Antibody Fv variants against a bacterial AMP-binding protein

Target, a bacterial AMP-binding protein (possibly one domain of it): ADLPFLVAGPERLTFAEVYAVAQGVAKGLIAQHQVTPGDRIGIAMRNSPSWIALYMGIVMAGGVATLLNGWWQSEELATAVAEVECRLVFADPQRAKRLAEIDGLDVAVVTIDDVQPLGSALAALAGPTDVALPTIAPEDPATILF

Starting binder, with heavy (H:) and light (L:) chains each numbered sequentially: VH: QVQLQQSGPGLVKPSGTLSLTCAVSGASSKRPRYGSWVRQSPGRGLEWIGGIQGPGNTPYSPSLKSRVTMSVDQPKNQFSLHLTSVTAADTAVYYCARLGKLIIYWGQGTLVTVSS VL: DIQLTQSPSSLSVSVGDRVTITCRASQALGLDLAWYQQKPGKAPKLLLYAVDDLESGVPSRFSGSGSGTDFTLTISSLQPEDFATYYCQHGVFMLFFGGGTKVEIK

Predicted structure:
Amino acid sequence: ADLPFLVAGPERLTFAEVYAVAQGVAKGLIAQHQVTPGDRIGIAMRNSPSWIALYMGIVMAGGVATLLNGWWQSEELATAVAEVECRLVFADPQRAKRLAEIDGLDVAVVTIDDVQPLGSALAALAGPTDVALPTIAPEDPATILF
Amino acid sequence: QVQLQQSGPGLVKPSGTLSLTCAVSGASSKRPRYGSWVRQSPGRGLEWIGGIQGPGNTPYSPSLKSRVTMSVDQPKNQFSLHLTSVTAADTAVYYCARLGKLIIYWGQGTLVTVSS
Amino acid sequence: DIQLTQSPSSLSVSVGDRVTITCRASQALGLDLAWYQQKPGKAPKLLLYAVDDLESGVPSRFSGSGSGTDFTLTISSLQPEDFATYYCQHGVFMLFFGGGTKVEIK
Repeated sequence: ADLPFLVAGPERLTFAEVYAVAQGVAKGLIAQHQVTPGDRIGIAMRNSPSWIALYMGIVMAGGVATLLNGWWQSEELATAVAEVECRLVFADPQRAKRLAEIDGLDVAVVTIDDVQPLGSALAALAGPTDVALPTIAPEDPATILF
Repeated sequence: QVQLQQSGPGLVKPSGTLSLTCAVSGASSKRPRYGSWVRQSPGRGLEWIGGIQGPGNTPYSPSLKSRVTMSVDQPKNQFSLHLTSVTAADTAVYYCARLGKLIIYWGQGTLVTVSS
Repeated sequence: DIQLTQSPSSLSVSVGDRVTITCRASQALGLDLAWYQQKPGKAPKLLLYAVDDLESGVPSRFSGSGSGTDFTLTISSLQPEDFATYYCQHGVFMLFFGGGTKVEIK
């Protein structure tokens, strides 16, 4: 708890700090974004503390984190999102604009201002503290990589 | 481009069922339909009724959930609203809306009057 | 449950006036705040999304600002076609709307 877990420029974060943010995100995904276990939730973001906390939050909510990181092929991103049936994609501002320009891609996109410190960047996603988190079994799907 | 066209009767008797359908064009029908219904009573603001967000995921407004159901006809790229036991308080313009990437697309609106 | 409170509920203004409409949220919204214009008998029309991003075809006299729980729509010089009701909106699956602000000719 007193050692850095993540270092990003001037930002130094312990595991406990990241876990607390991720827990809030998980509760918000359930309460405000209506995520249920097994839902495929995309992440189209550059690597950042926000990326990691979102990944953790999706898994804690019972969702399946669908990792769409990369700038390679817009049409491949559209195909991947469609094939796994993503319900929602979290994107940094640059990737959100790319996703918006892809004809035929039909998925809700939520933009994360990932240059802000972690606590600020994901504050709007934090849900009520009284939201129950689901029990996640070790065999439950957690991640789809692309 | 995505376009939403509404259909359904504009007059419903009290205690009857309001039924509206939204047909989507310009979008793929291969995915589960993500759509919402919103209503606006005369002289009042916009009220979200509920949505279809995926297989088995149909959140409804708490104030309406006992009377509302929604359904999807995926081959036709259509989704529908059913509101039972209607009263005069349900008289409103009903809009379907489809959740796009960063923006919401809206249907043309249907005035539904609940009257004898 | 997220609540959006718009103020004022109505404005009586003249062509050429600067118009400012505010939207206050019961919790932080991040960048997920949109503004709509609605004329009688028409569906709402998107003006701005992501707080300050102008929708294609919307005149540059419309601008948005804000963060956290406080957001503002500004019309820099009101035109005759801008008399309408304006709504703020949050959410993706559950949709939350402000109560609206009616902008009327003085």

All structures and binding effects here are computed estimates, untested by experiment.

The first candidate swaps H:Asn57 to Gly in CDR-H2 and L:Phe93 to Arg in CDR-L3. It looks like a much worse predicted binder than the starting sequence and finds no reliable pose. Gly cannot make the asparagine's hydrogen bond to the backbone of target Gln34, and Arg replaces a ring resting against target His33 with a positive charge near target Arg87. Either swap could be responsible.

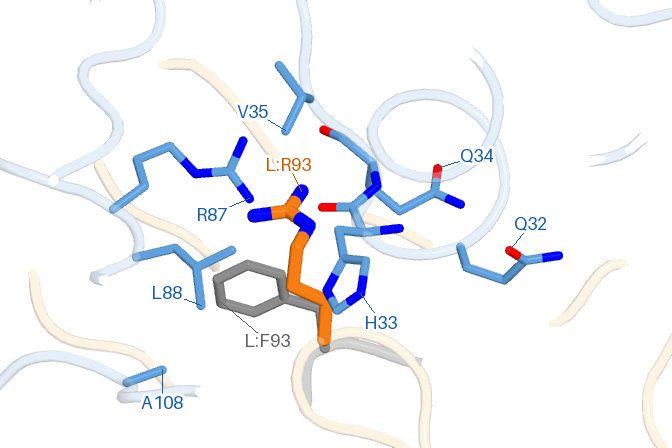
L:Phe93 to Arg, laid onto the earlier pose near target His33, Gln34 and Arg87, with the old side chain gray, the new one orange and target residues blue. Dashes in these pictures mark polar contacts in a single prediction; some don't hold up in repeat predictions, and the text doesn't count them.

After L:Val92 to Ser in CDR-L3, predicted binding improves. Val lay against target Val110, whereas Ser only grazes target His33. Meanwhile L:Phe93 shifts from His33 to target Gln34, and H:Arg33 gains contact with target Ala108. The smaller side chain may let the loops settle differently. This becomes the parent sequence.

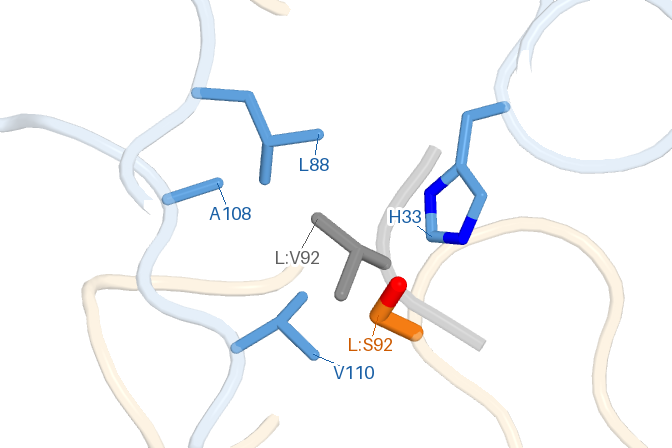
L:Val92 to Ser, with target His33, Leu88 and Val110.

Carrying H:Gly100 to Glu in CDR-H3, the binder is impaired in predicted binding relative to the parent sequence. Gly sat lightly against target residues Asp106 to Ala108. Glu brings a carboxylate close to that of Asp106, a likely repulsion, and neighboring H:Lys101 loses its contacts with target Leu99. The swap is dropped.

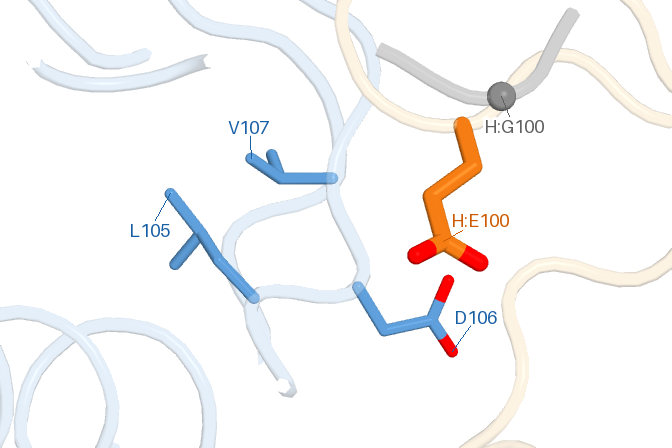
H:Gly100 to Glu, with target Leu105, Asp106 and Val107.

The variant with L:Leu31 to Ile and L:Asp32 to Asn, both in CDR-L1, looks like a far worse binder than the parent sequence in the model. Ile keeps the leucine's contacts with target Thr111 and Asp113 and adds target Pro93. Asn brushes Thr111, where Asp had no lasting contact. These changes do not explain the decline, and neither swap is kept.

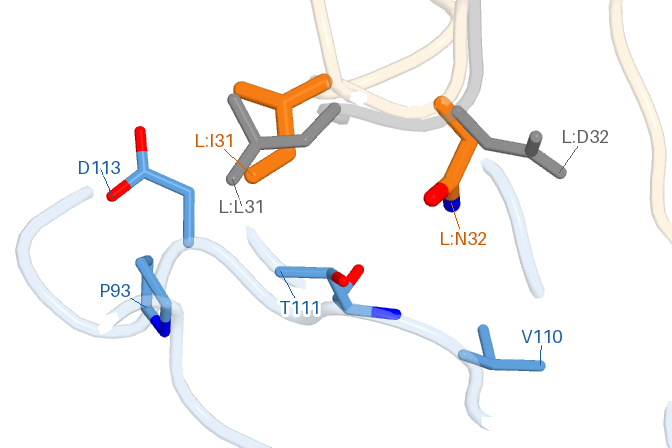
L:Leu31 to Ile and L:Asp32 to Asn, with target Pro93, Thr111 and Asp113.

Computed binding after H:Leu99 to Ile in CDR-H3 deteriorates sharply, with no dependable placement on the target. Leu rested against Ala108 on a target strand. Ile is similarly hydrophobic but branches closer to the backbone, so shape probably matters here, either for that contact or for the loop's conformation. Leu stays.

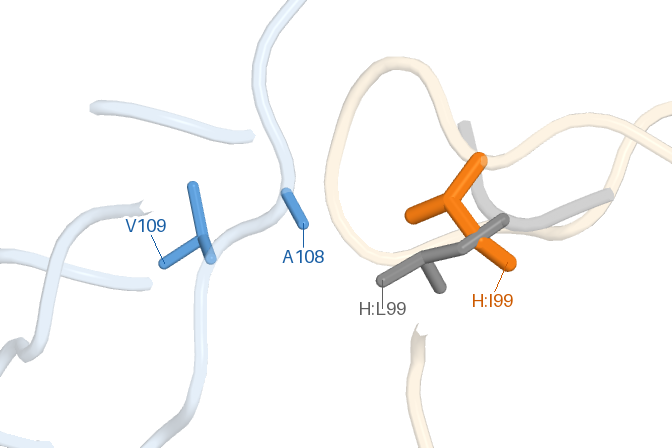
H:Leu99 to Ile, with target Ala108 and Val109.

With H:Gly100 to Val, the binder is essentially unchanged in predicted binding. Like Gly, Val makes only glancing contact, here with target Leu105, Asp106 and Val107. There seems to be room for a side chain, which suggests that Glu suffered more from charge than from bulk. The parent sequence is retained.

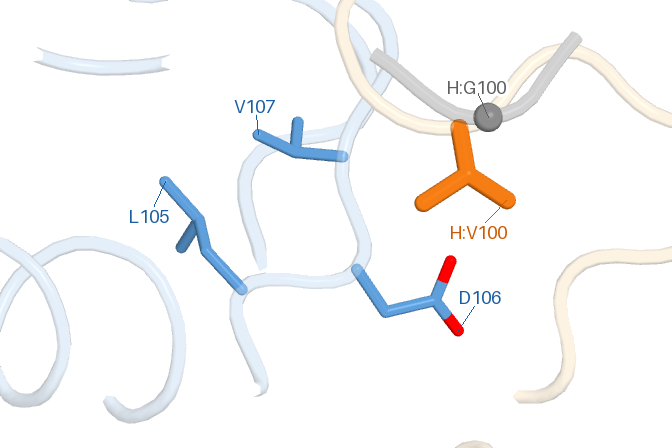
H:Gly100 to Val, with target Leu105, Asp106 and Val107.

The next candidate combines H:Gly100 to Glu with L:Phe93 to Ser, and looks like a better predicted binder than the parent sequence. Where Phe leaned on target Gln34, Ser sits against target His33 and hydrogen bonds to both it and target Arg87. Glu now lies against target Asp106, still with like charges close together. Since Glu alone was unfavorable, the gain points to Ser, whose small hydroxyl suits these polar neighbors, although Ser is not tested without Glu. Both swaps enter the parent sequence.

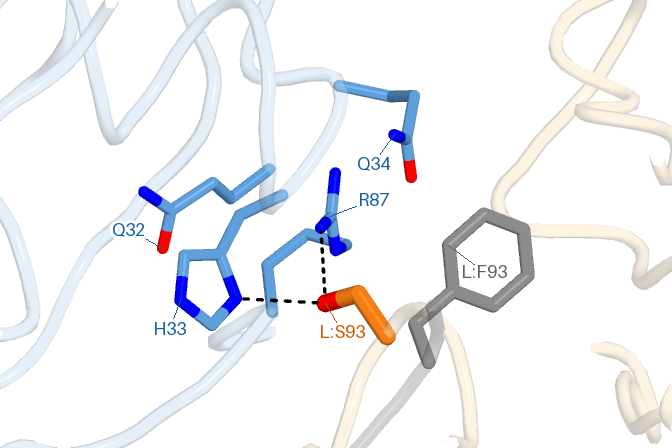
L:Phe93 to Ser, with target His33, Gln34 and Arg87.

After H:Lys101 to Gln in CDR-H3, modeled binding deteriorates severely and the pose becomes uncertain. Lys lay along target Ala100, Leu105 and Val109 and hydrogen bonded to the backbone of target Ile102, while its own backbone paired with target Val107 and Val109. Shorter, neutral Gln probably cannot both span that nonpolar patch and satisfy the carbonyl beyond it. Lys is kept.

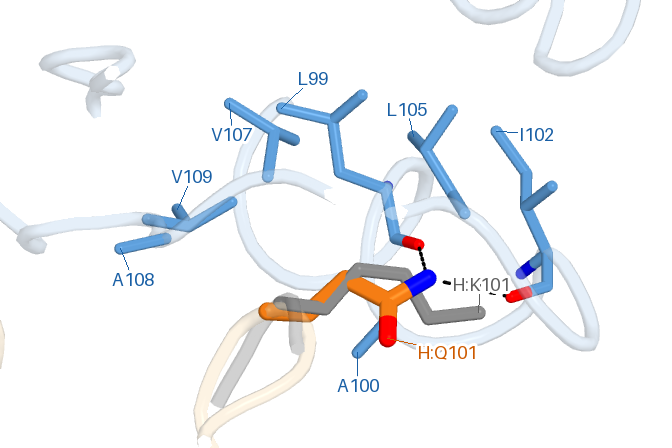
H:Lys101 to Gln, with target Ala100, Ile102, Leu105 and Val109.

Carrying H:Arg33 to Asn in CDR-H1 and L:Asp32 to Asn, the binder is improved in predicted binding over the parent sequence. The arginine's salt bridge to target Asp106 goes, and H:Asn33 instead lies against target Arg87 and hydrogen bonds to its backbone. H:Pro32 and H:Gln53 also gain contacts with Arg87, which may accept a neutral amide nearby more readily than another positive charge. L:Asn32 gives up a faint contact with target Val110. The new contacts center on the heavy chain, but the two contributions are not separated. Both swaps are carried forward.

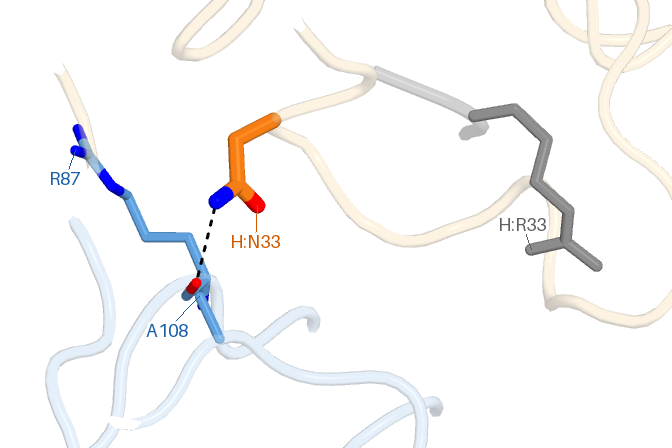
H:Arg33 to Asn, with the old binder laid onto the new pose beside target Arg87 and Ala108.

The L:Ser93 to Leu variant is predicted to be a worse binder than the parent sequence. Leu still touches target His33 but cannot make the serine's hydrogen bonds to it or to target Arg87. H:Pro32 and H:Asn33 also lose contacts with Arg87. Hydrophobic contact appears a poor substitute for this polar network, and Ser remains.

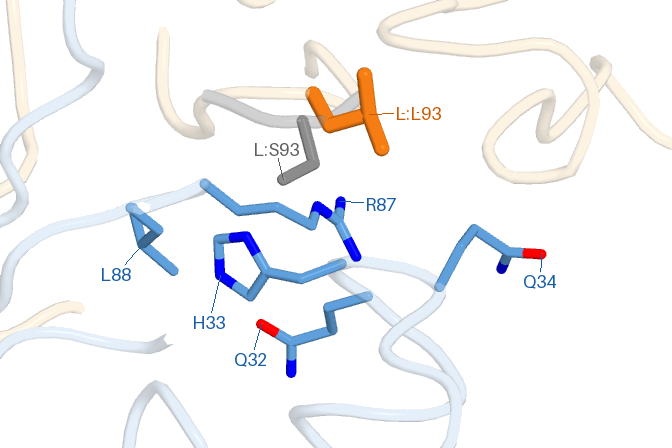
L:Ser93 to Leu, with target His33, Gln34 and Arg87.

After L:Ser92 to Ala and L:Ser93 to Asp, expected binding remains comparable. Ala skims target His33, Leu88 and Val110 just as Ser did. Asp preserves the hydrogen bond to His33 and forms a salt bridge with target Arg87, while H:Gln53 loses its hold on that arginine. These changes may cancel out. The parent sequence stands.

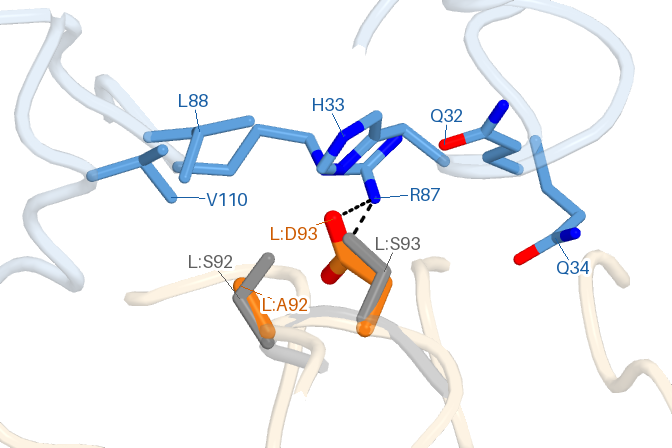
L:Ser93 to Asp and L:Ser92 to Ala, with target His33, Arg87, Leu88 and Val110.

With H:Lys30 to Ile and H:Pro32 to Lys in CDR-H1, the binder is impaired in computed binding. Ile loses the lysine's light contacts with target Ala82, Glu83 and Glu85. H:Lys32 forms a salt bridge with target Asp39 and stays against target Arg87, but lacks the proline's contact with Glu85. L:Ser93 also loses its hydrogen bond to Arg87. Lost loop rigidity or added charge beside Arg87 could contribute, though neither swap is isolated. Both are dropped.

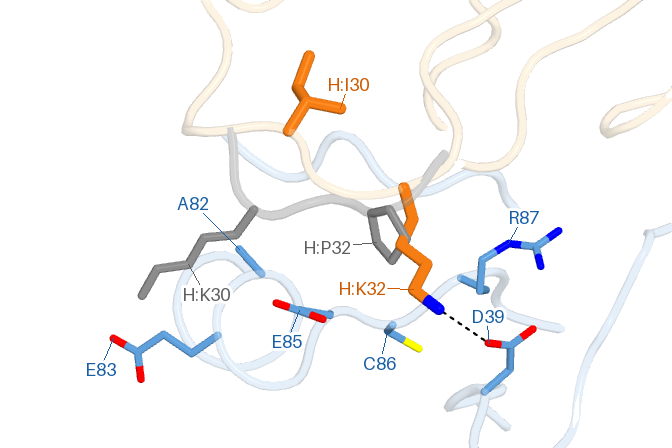
H:Pro32 to Lys and H:Lys30 to Ile, with target Asp39, Glu83, Glu85 and Arg87.

The L:Ser93 to Glu variant looks like a far worse predicted binder than the parent sequence. Glu forms a salt bridge with target Arg87 and touches target His33, but the hydrogen bond to His33 is gone, as is the contact of L:Met94 with target Gln34. Asp kept that bond, albeit alongside L:Ala92, so the extra methylene may carry the carboxylate too far. Ser is retained.

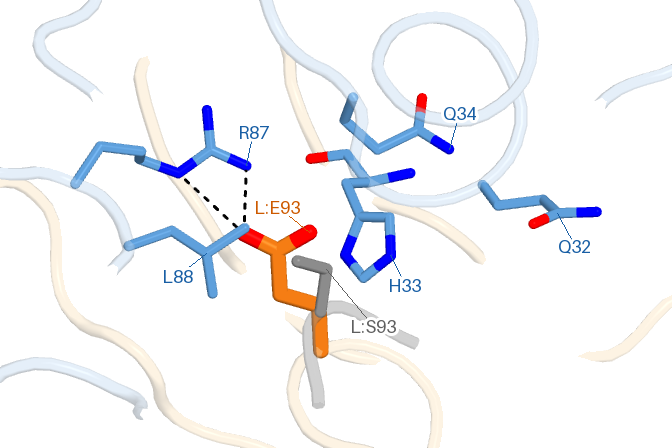
L:Ser93 to Glu, with target His33, Gln34 and Arg87.

After L:Ala28 to Pro in CDR-L1 and L:Asp53 to Asn in CDR-L2, predicted binding remains comparable. Pro, like Ala, only brushes target Ala124. Asn gives up the salt bridge to target Lys97, while L:Tyr49 gains contact with target Ala100. The bridge may be dispensable, or its loss may be offset. Neither swap is adopted.

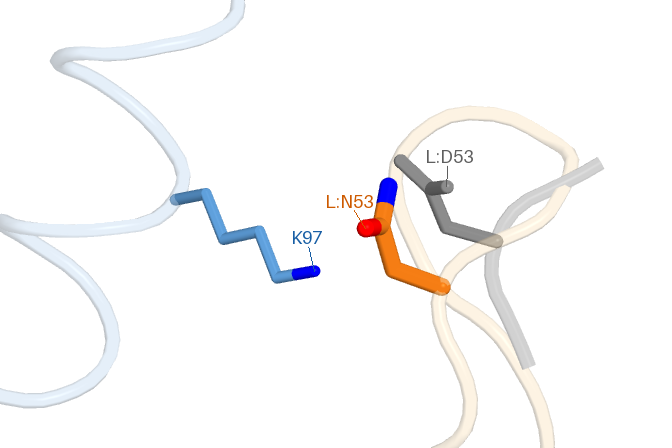
L:Asp53 to Asn, with target Lys97.

The best design carries H:Arg33 to Asn, H:Gly100 to Glu, L:Asp32 to Asn, L:Val92 to Ser and L:Phe93 to Ser. It has a confidently modeled interface and is predicted to bind far better than the starting sequence.

Final sequence: VH: QVQLQQSGPGLVKPSGTLSLTCAVSGASSKRPNYGSWVRQSPGRGLEWIGGIQGPGNTPYSPSLKSRVTMSVDQPKNQFSLHLTSVTAADTAVYYCARLEKLIIYWGQGTLVTVSS VL: DIQLTQSPSSLSVSVGDRVTITCRASQALGLNLAWYQQKPGKAPKLLLYAVDDLESGVPSRFSGSGSGTDFTLTISSLQPEDFATYYCQHGSSMLFFGGGTKVEIK

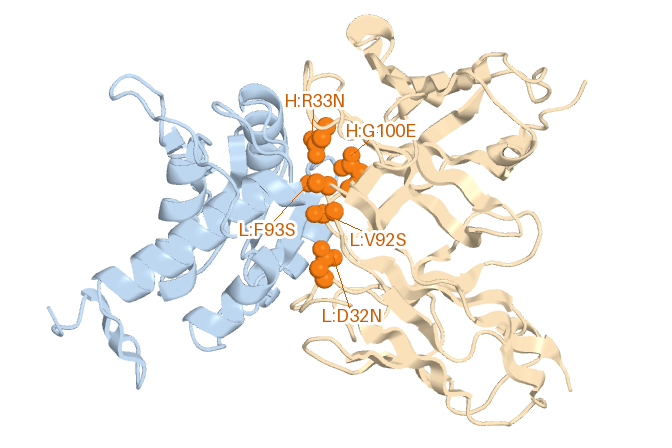
The whole final complex, with the target pale blue, the binder pale orange and side chains that differ from the start as orange spheres.

The predictions favor a binder that runs CDR-H3 along target residues Asp106 to Val109. That means Leu at H:99 against Ala108, and a long, positively charged Lys at H:101 reaching across Leu105 to the backbone of Ala100 and Ile102. Even the conservative Ile and Gln replacements are strongly disfavored. H:Arg98 pairs with Asp106 and H:Leu102 meets Val109, though neither was varied. H:Glu100 is present in the best design but is unfavorable on its own.

Around target His33 and Arg87, the predictions favor short polar side chains. Ser suits L:93, with Asp tolerated alongside L:Ala92, and a small residue suits L:92. H:Pro32, H:Asn33 and H:Gln53 gather around Arg87, and H:Asn57 bonds to the backbone of Gln34, although their individual contributions are unresolved. The models argue against hydrophobic or long side chains at L:93, and against adding a salt bridge at the cost of well-placed hydrogen bonds.